Researcher: The target is 7-carboxy-7-deazaguanine synthase (QueE) from Hyperthermus butylicus.

Target sequence: MSRSARRKTSALNTVLRVVEVFASIQGEGPFTGTYSVFVRLAGCNLRCPFCDTRYAWSLEAGKPLGVEELVEEIARYEPSLVVITGGEPLLQRHPLNSLVEGLESLGLRVQLETNGILPAPARDEQLWRVYHVVSPKDVPVRVPGAKLHPSWVDYARATGRAWFKFLVANEQHVREVAEYVAKLGIPRSRVYIMPLTPEKLDMKELLELHSRIASLAVKWRLNFSPRLHLLVQLP

Starting minibinder: SDEFKKRFEEVVRKMEELIRRYEETGDEKYLEEALRLAEEAVRLARESGDPELIAEALNLLAIVLFLLGRFEEADRVLEEAMKIWEEH

Here is the predicted structure of the unmutated complex.
Amino acid sequence: MSRSARRKTSALNTVLRVVEVFASIQGEGPFTGTYSVFVRLAGCNLRCPFCDTRYAWSLEAGKPLGVEELVEEIARYEPSLVVITGGEPLLQRHPLNSLVEGLESLGLRVQLETNGILPAPARDEQLWRVYHVVSPKDVPVRVPGAKLHPSWVDYARATGRAWFKFLVANEQHVREVAEYVAKLGIPRSRVYIMPLTPEKLDMKELLELHSRIASLAVKWRLNFSPRLHLLVQLP
Amino acid sequence: SDEFKKRFEEVVRKMEELIRRYEETGDEKYLEEALRLAEEAVRLARESGDPELIAEALNLLAIVLFLLGRFEEADRVLEEAMKIWEEH
């Protein structure tokens, strides 16, 4: 590695494009209910019609923040979990690995949220050691170009640190998810189904949707993920 | 057909290897070659006429453009992929 190339890599390692940092409750997936700090990174490689964070799609939406500064800001919240989300955080993979290193050096527990199109972490990456909630967008919601990278299944089996979360609106969607995960060899213990919530539901409708999808999770022997933050009206 | 899919998958595999090498080394020459492969993947997908393959290829091209810092181009490519989704 030449000195010039190493210097470029080092400069890229120190800056992330960040949309927002805030404290809340992790409302989804295996860590539901945990007091968390969310770090929303800018940029996404998808344009999902149901996305509720469209403001994070462009890298221009993020402010450049130094990794060390960001670690200090996160630490001041004293989180039980740091949730790295976005857009798609793996678009900023190299400085993201630096952030993870800084957070782990303080003993902070980290979870990444990803659409799974970019490959799972390699063993020599800091990201290898953190938790991942992978939300494939090819089934049942069929976002164009949203093919799950097969390395995520291998990573989940090798490490036990990845789960797969699917948006569903009805039993046909659940059937499609069940067929999909069976084909890929993803064990049911790693699979969550979560309500696909339209933009404007009142609380009664939101609760009814949760009840229906939770019942389907039991019927199909899959894990259920709420959207707890919506139910308790947190960000 | 199956032959287009096999050719497409080979190009994608090579492109992913180059992205990985860029992430390990920081050497932008790997991204420049990945861009050539992503553009080849788009050409192959368009020749196939398969809208799903075209959308996949455009997504991959957008990823490489993002990594190169060519954000406006990446946005245009993603808009094209979305139009295919809307027309399905």

Modeller: All structures and outcomes here are computed predictions, untested by experiment.

Researcher: What do the binder mutations Ala55Ser and Met82Trp do in the first round?

Modeller: The ranking hardly moves, so neither is kept. On binder helix 3, Ser55 rests against target Pro144, as alanine does. On helix 4, Trp82 retains methionine's contacts with target Arg47 and Pro49, adding Pro144 and a hydrogen bond to the Arg47 backbone. Binder Trp85 loses Pro49, which may offset that.

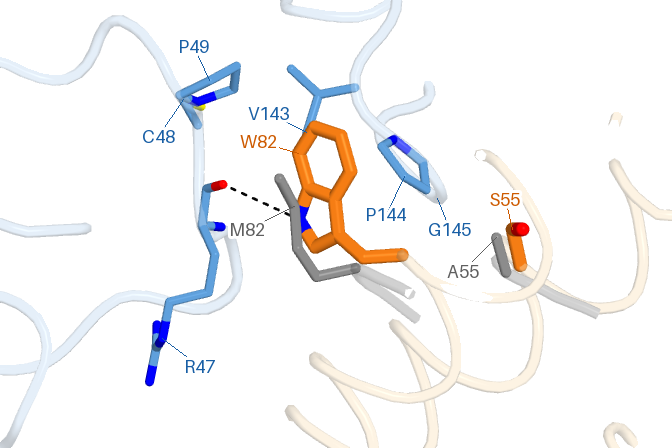
Met82Trp and Ala55Ser near target Arg47, Pro49 and Pro144, with old side chains gray, new ones orange and target residues blue. The close-ups each come from a single predicted structure, whose polar contacts are dashed; the text goes by what most predictions agree on, which may be fewer bonds.

Researcher: What about Arg20Leu with Ala55Ser?

Modeller: That ranks far lower than the start. Neither residue at binder position 20 holds a steady contact, but its helix 1 neighbours Glu16 and Glu23 lose hydrogen bonds to target His149 and His94. The pair may unsettle that helix.

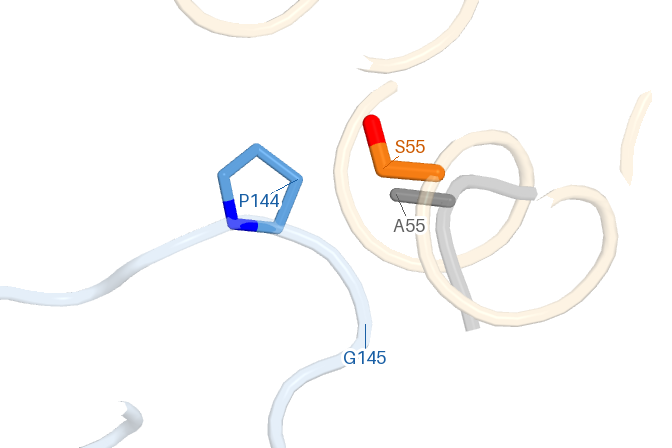
Ala55Ser beside target Pro144 and Gly145.

Researcher: And Glu52Trp with Ala55Ser?

Modeller: It is expected to be a much weaker binder. Unlike glutamate, Trp52 on helix 3 lies against target Arg142 and Pro144, while binder Glu23 stops packing against target Arg93. These contacts don't readily explain so large a drop.

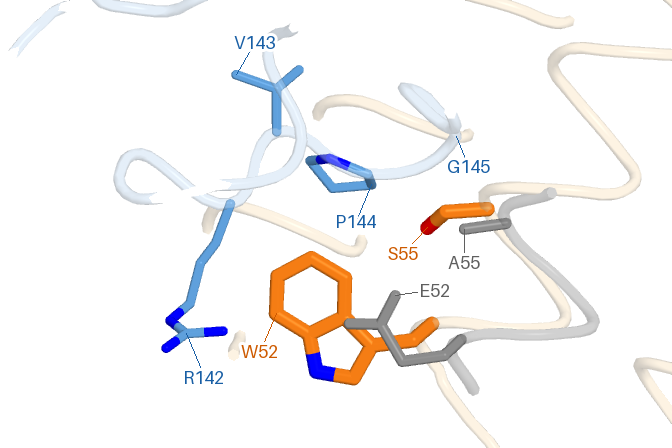
Glu52Trp and Ala55Ser near target Arg142 and Pro144.

Researcher: How does Ala55Ser with Met82Leu fare?

Modeller: It ranks lower, so the start remains the best design so far. Leu82 keeps target Arg47 and Pro49 and reaches Trp57, but the binder shifts. Helix 3 gains contacts while helix 1 loses its hydrogen bonds to target His149 and His94, apparently a poor trade.

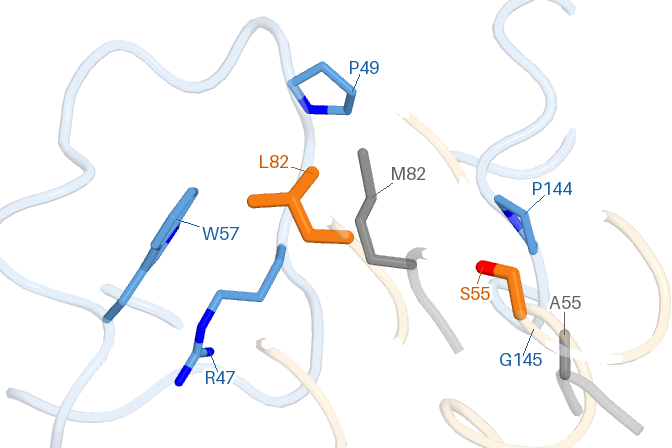
Met82Leu and Ala55Ser with target Arg47, Pro49, Trp57 and Pro144.

Researcher: What happens with Phe66Leu and Met82Trp?

Modeller: The design ranks higher, and both carry forward. On helix 3, the smaller Leu66 keeps target Leu91 and exchanges Cys44 and Leu59 for Asn45, to which binder Asn59 gains a hydrogen bond. Trp82 bonds to the target's Arg47 backbone and extends to Val143 and Pro144. Leucine may let the large ring settle better, but neither mutation is tested alone.

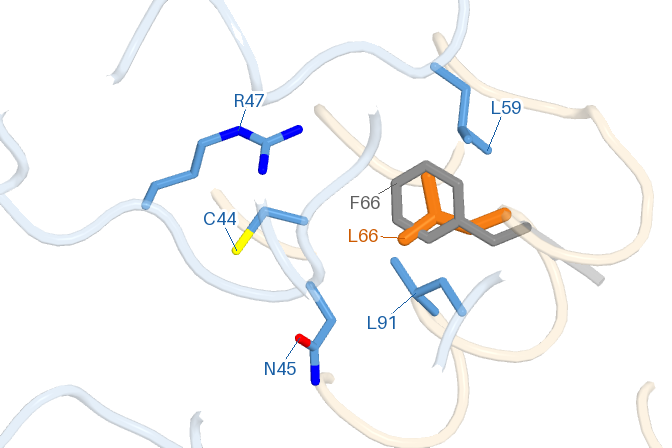
Phe66Leu among target Cys44, Asn45, Leu59 and Leu91.

Researcher: On that design, what do Glu56Tyr and Phe71Trp do?

Modeller: They are expected to help slightly, and both stay. Glu56 on helix 3 only grazes target Gly145 and Lys147, whereas tyrosine's broad side chain packs against them. Trp71 on helix 4 covers target Leu59 and Glu60, as phenylalanine does.

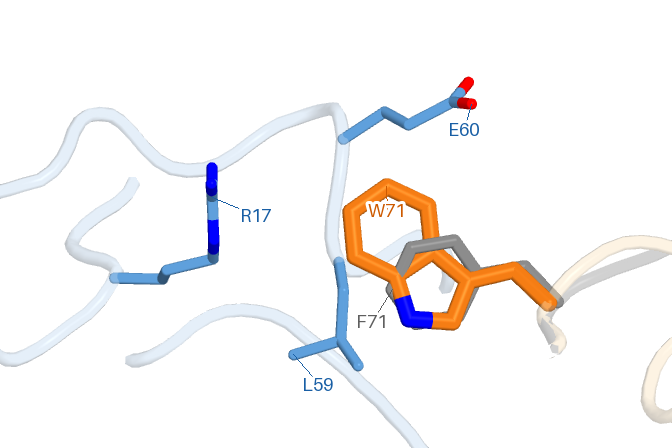
Phe71Trp near target Arg17, Leu59 and Glu60.

Researcher: Suppose Trp71Phe reverses one of those?

Modeller: The rank is about level, so Trp71 remains. Either ring meets target Leu59 and Glu60, which suggests the previous small gain owes more to binder Tyr56.

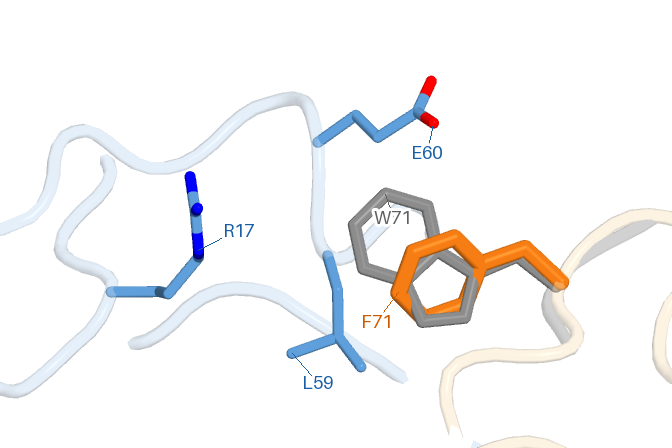
Trp71Phe near target Arg17, Leu59 and Glu60.

Researcher: What does Ala81Ser do?

Modeller: It makes no appreciable difference and is dropped. This helix 4 position only brushes target Pro144 with either side chain, so the added hydroxyl seems to have little to engage.

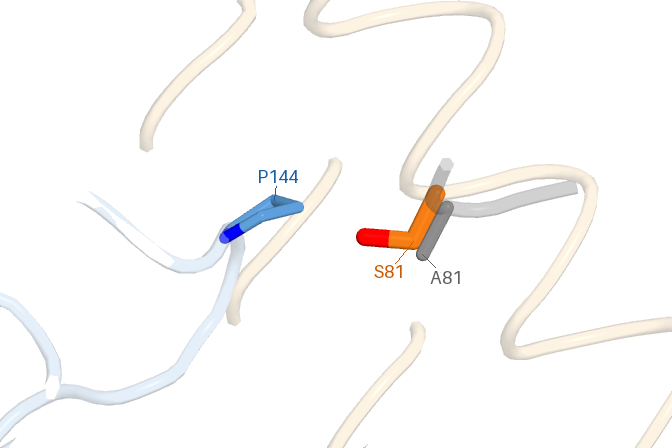
Ala81Ser beside target Pro144.

Researcher: And Glu52Asp?

Modeller: That ranks about the same and isn't kept. The side chain shortens but stays negative, and neither version makes lasting contact with the target here.

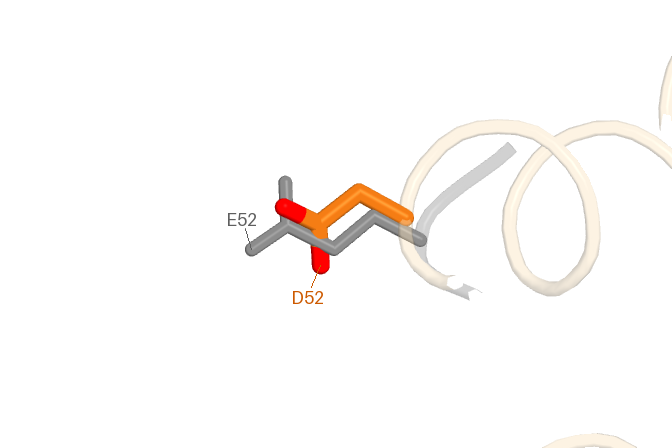
Glu52Asp, with no target residue near enough to draw.

Researcher: How about Glu16Leu, Glu24Arg and Ala55Ser together?

Modeller: This is expected to be a stronger binder and becomes the best design so far. On helix 1, Leu16 gives up a hydrogen bond to target His149 for light contact with it and Leu118. Arg24 has no steady partner, but removes a negative charge near target Asp124. Ser55 stays against target Pro144. Relief of repulsion is plausible, though the three mutations can't be separated.

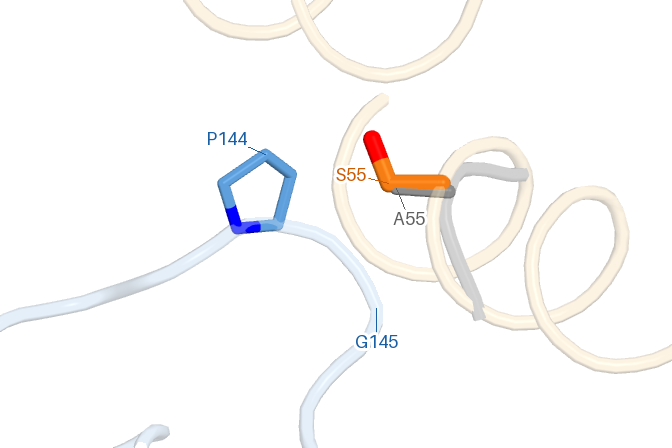
Ala55Ser next to target Pro144 and Gly145.

Researcher: What comes of Glu28Lys, Glu52Asp and Trp85Tyr?

Modeller: The ranking is essentially unchanged, and none is kept. Binder positions 28, on helix 2, and 52 have no steady partners. On helix 4, Tyr85 holds target Pro144 but loses tryptophan's packing and backbone hydrogen bond with Arg142, at no evident net cost.

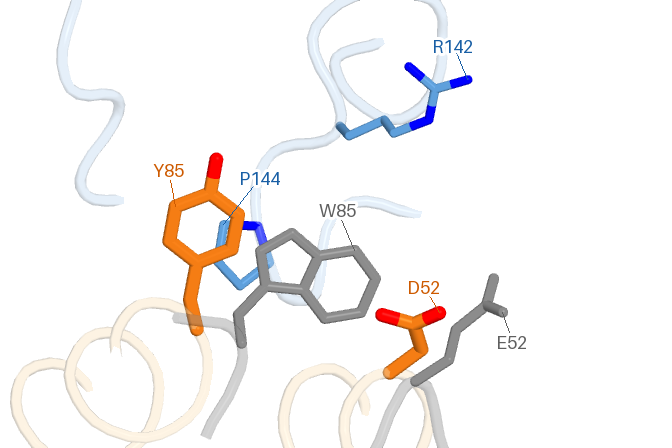
Trp85Tyr and Glu52Asp with target Arg142 and Pro144.

Researcher: And Ile63Val, Trp71Tyr and Leu78Gln?

Modeller: Together they are expected to hurt, and are discarded. The shorter Val63 on helix 3 loses target Leu118, while Tyr71 keeps tryptophan's partners. On helix 4, Gln78 trades leucine's packing against target Asn45 for hydrogen bonds to Arg47 and the Cys44 and Asn45 backbones. Binder Asn59 meanwhile loses its bonds to Asn45. Burying a polar group means shedding water, so the new bonds may not repay the losses.

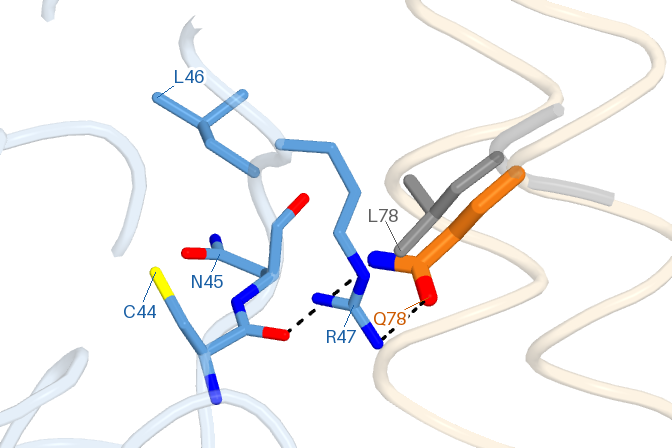
Leu78Gln beside target Cys44, Asn45 and Arg47.

Researcher: What about just Glu52Asp and Trp85Tyr?

Modeller: They rank level with the best design so far, which stands. Asp52 still has no partner. Tyr85 lies against target Arg142 and Pro144 without tryptophan's hydrogen bond, suggesting an aromatic face is enough there.

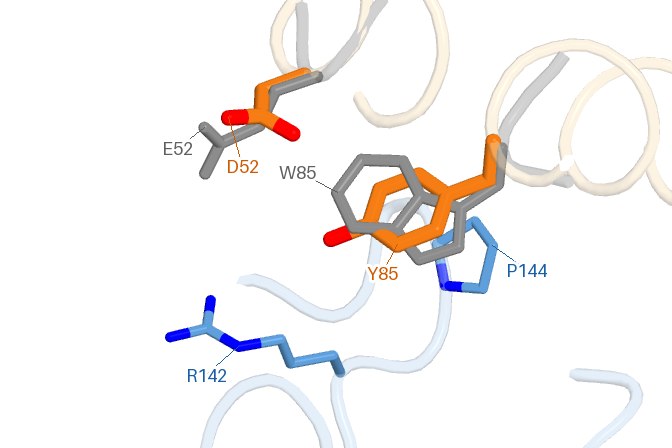
Trp85Tyr and Glu52Asp, shown with target Arg142 and Pro144.

Researcher: How do Ala62Asn and Leu68Lys fare?

Modeller: The design ranks slightly higher, and both helix 3 mutations carry forward. Asn62 just reaches target Asn45, while position 68 has no steady contact either way. Binder Glu52 gains a salt bridge to target Arg142, and binder Asn59 switches its hydrogen bonding from target Asn45 to the Gly145 backbone. Any benefit may therefore be indirect.

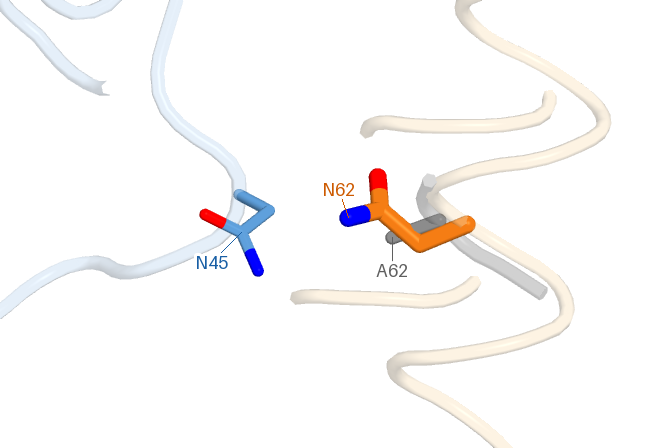
Ala62Asn near target Asn45.

Researcher: What do Leu16Trp, Arg24Ile and Ile63Leu do?

Modeller: No real change is expected, so they are left out. Trp16 spreads from target Pro119 onto Leu118 and His149. However, Ile24 loses the salt bridge to target Asp124 and backbone hydrogen bond to His94 that Arg24 now makes, and Leu63 keeps target Leu118 but loses Asn45 and Leu91. Gains and losses may cancel.

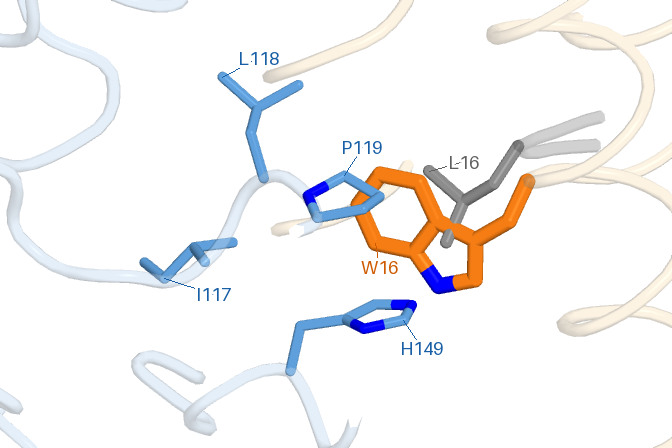
Leu16Trp with target Leu118, Pro119 and His149.

Researcher: And Arg20Tyr alone?

Modeller: It ranks lower, so arginine stays. In this design binder Arg20 forms salt bridges with target Asp124 and Glu125, despite the nearby positive Arg93. Tyrosine touches target Ala122 and hydrogen-bonds to Asp124, but a neutral ring probably suits this acidic pair less well.

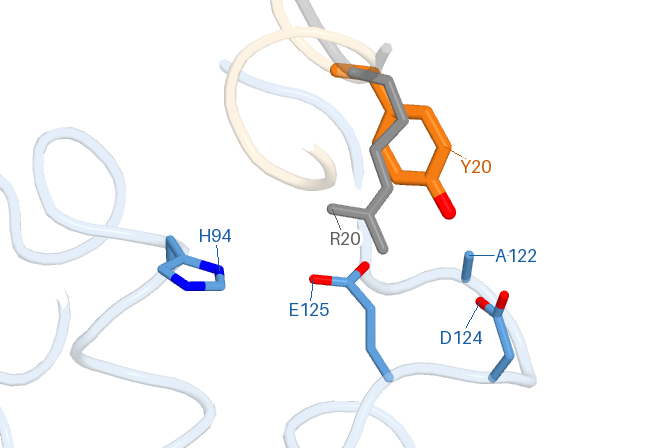
Arg20Tyr near target Ala122, Asp124 and Glu125.

Researcher: What about a round with Arg24Glu, Asn62Ser and Arg70Asp?

Modeller: A weaker binder is expected, and none is kept. Glu24 replaces the salt bridge to target Asp124 with a like charge, and binder Arg20 and Glu52 lose bridges to target Glu125 and Arg142, respectively. Ser62 still skims target Asn45, and binder loop position 70 has no steady contact. Repulsion is a likely contributor, though it isn't isolated.

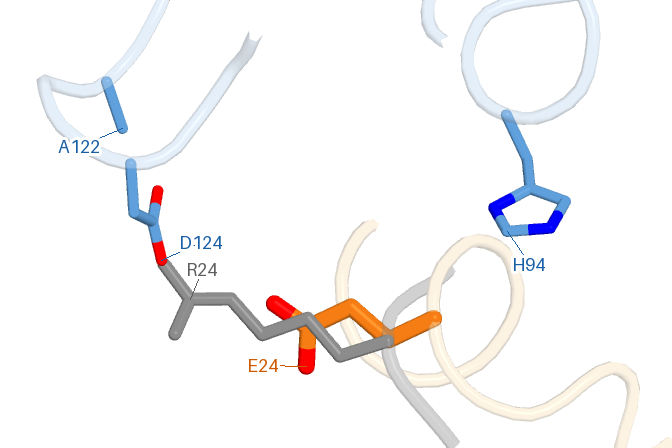
Arg24Glu near target His94, Ala122 and Asp124.

Researcher: Which design is best overall?

Modeller: The one from the Ala62Asn and Leu68Lys round, which also carries Glu16Leu, Glu24Arg, Ala55Ser, Glu56Tyr, Phe66Leu, Phe71Trp and Met82Trp. It ranks far higher than the start, and its interface is confidently predicted.

Final sequence: SDEFKKRFEEVVRKMLELIRRYERTGDEKYLEEALRLAEEAVRLARESGDPELISYALNLLNIVLLLKGRWEEADRVLEEAWKIWEEH

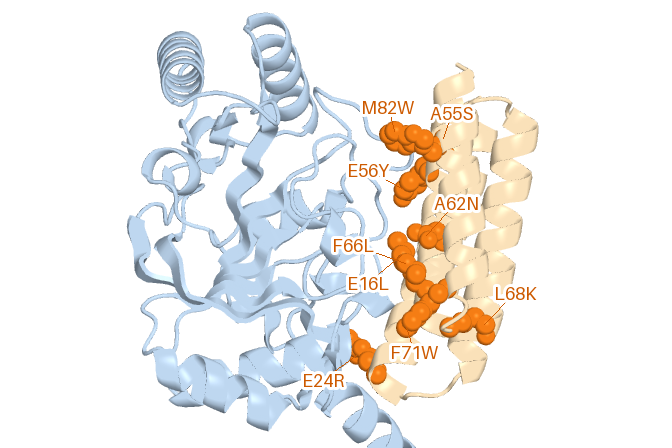
The whole final complex, with the target pale blue, the binder pale orange and side chains that differ from the start as orange spheres.

Researcher: So what does this target want from a binder?

Modeller: The predictions favor aliphatic side chains at binder positions 63, 66 and 78, against target Asn45, Arg47, Leu59, Leu91 and Leu118. They favor aromatics around these: binder Trp82 on target Pro49 and Pro144, binder Tyr56 on target Lys147, and rings at binder positions 71 and 85, where phenylalanine and tyrosine, respectively, do about as well as tryptophan.

Among polar contacts, the favored design sets binder Arg20 and Arg24 against the target's acidic Asp124 and Glu125 patch. Binder Glu23, Glu52, Asn59 and Asp75 meet target His94, Arg142, Gly145 and Arg47, respectively.

The predictions disfavor replacing binder Arg20 with tyrosine. From combined mutations only, they also caution against leucine at binder position 20 or 82, an acid at 24, tryptophan at 52, and a smaller residue at 63 alongside a polar one at 78.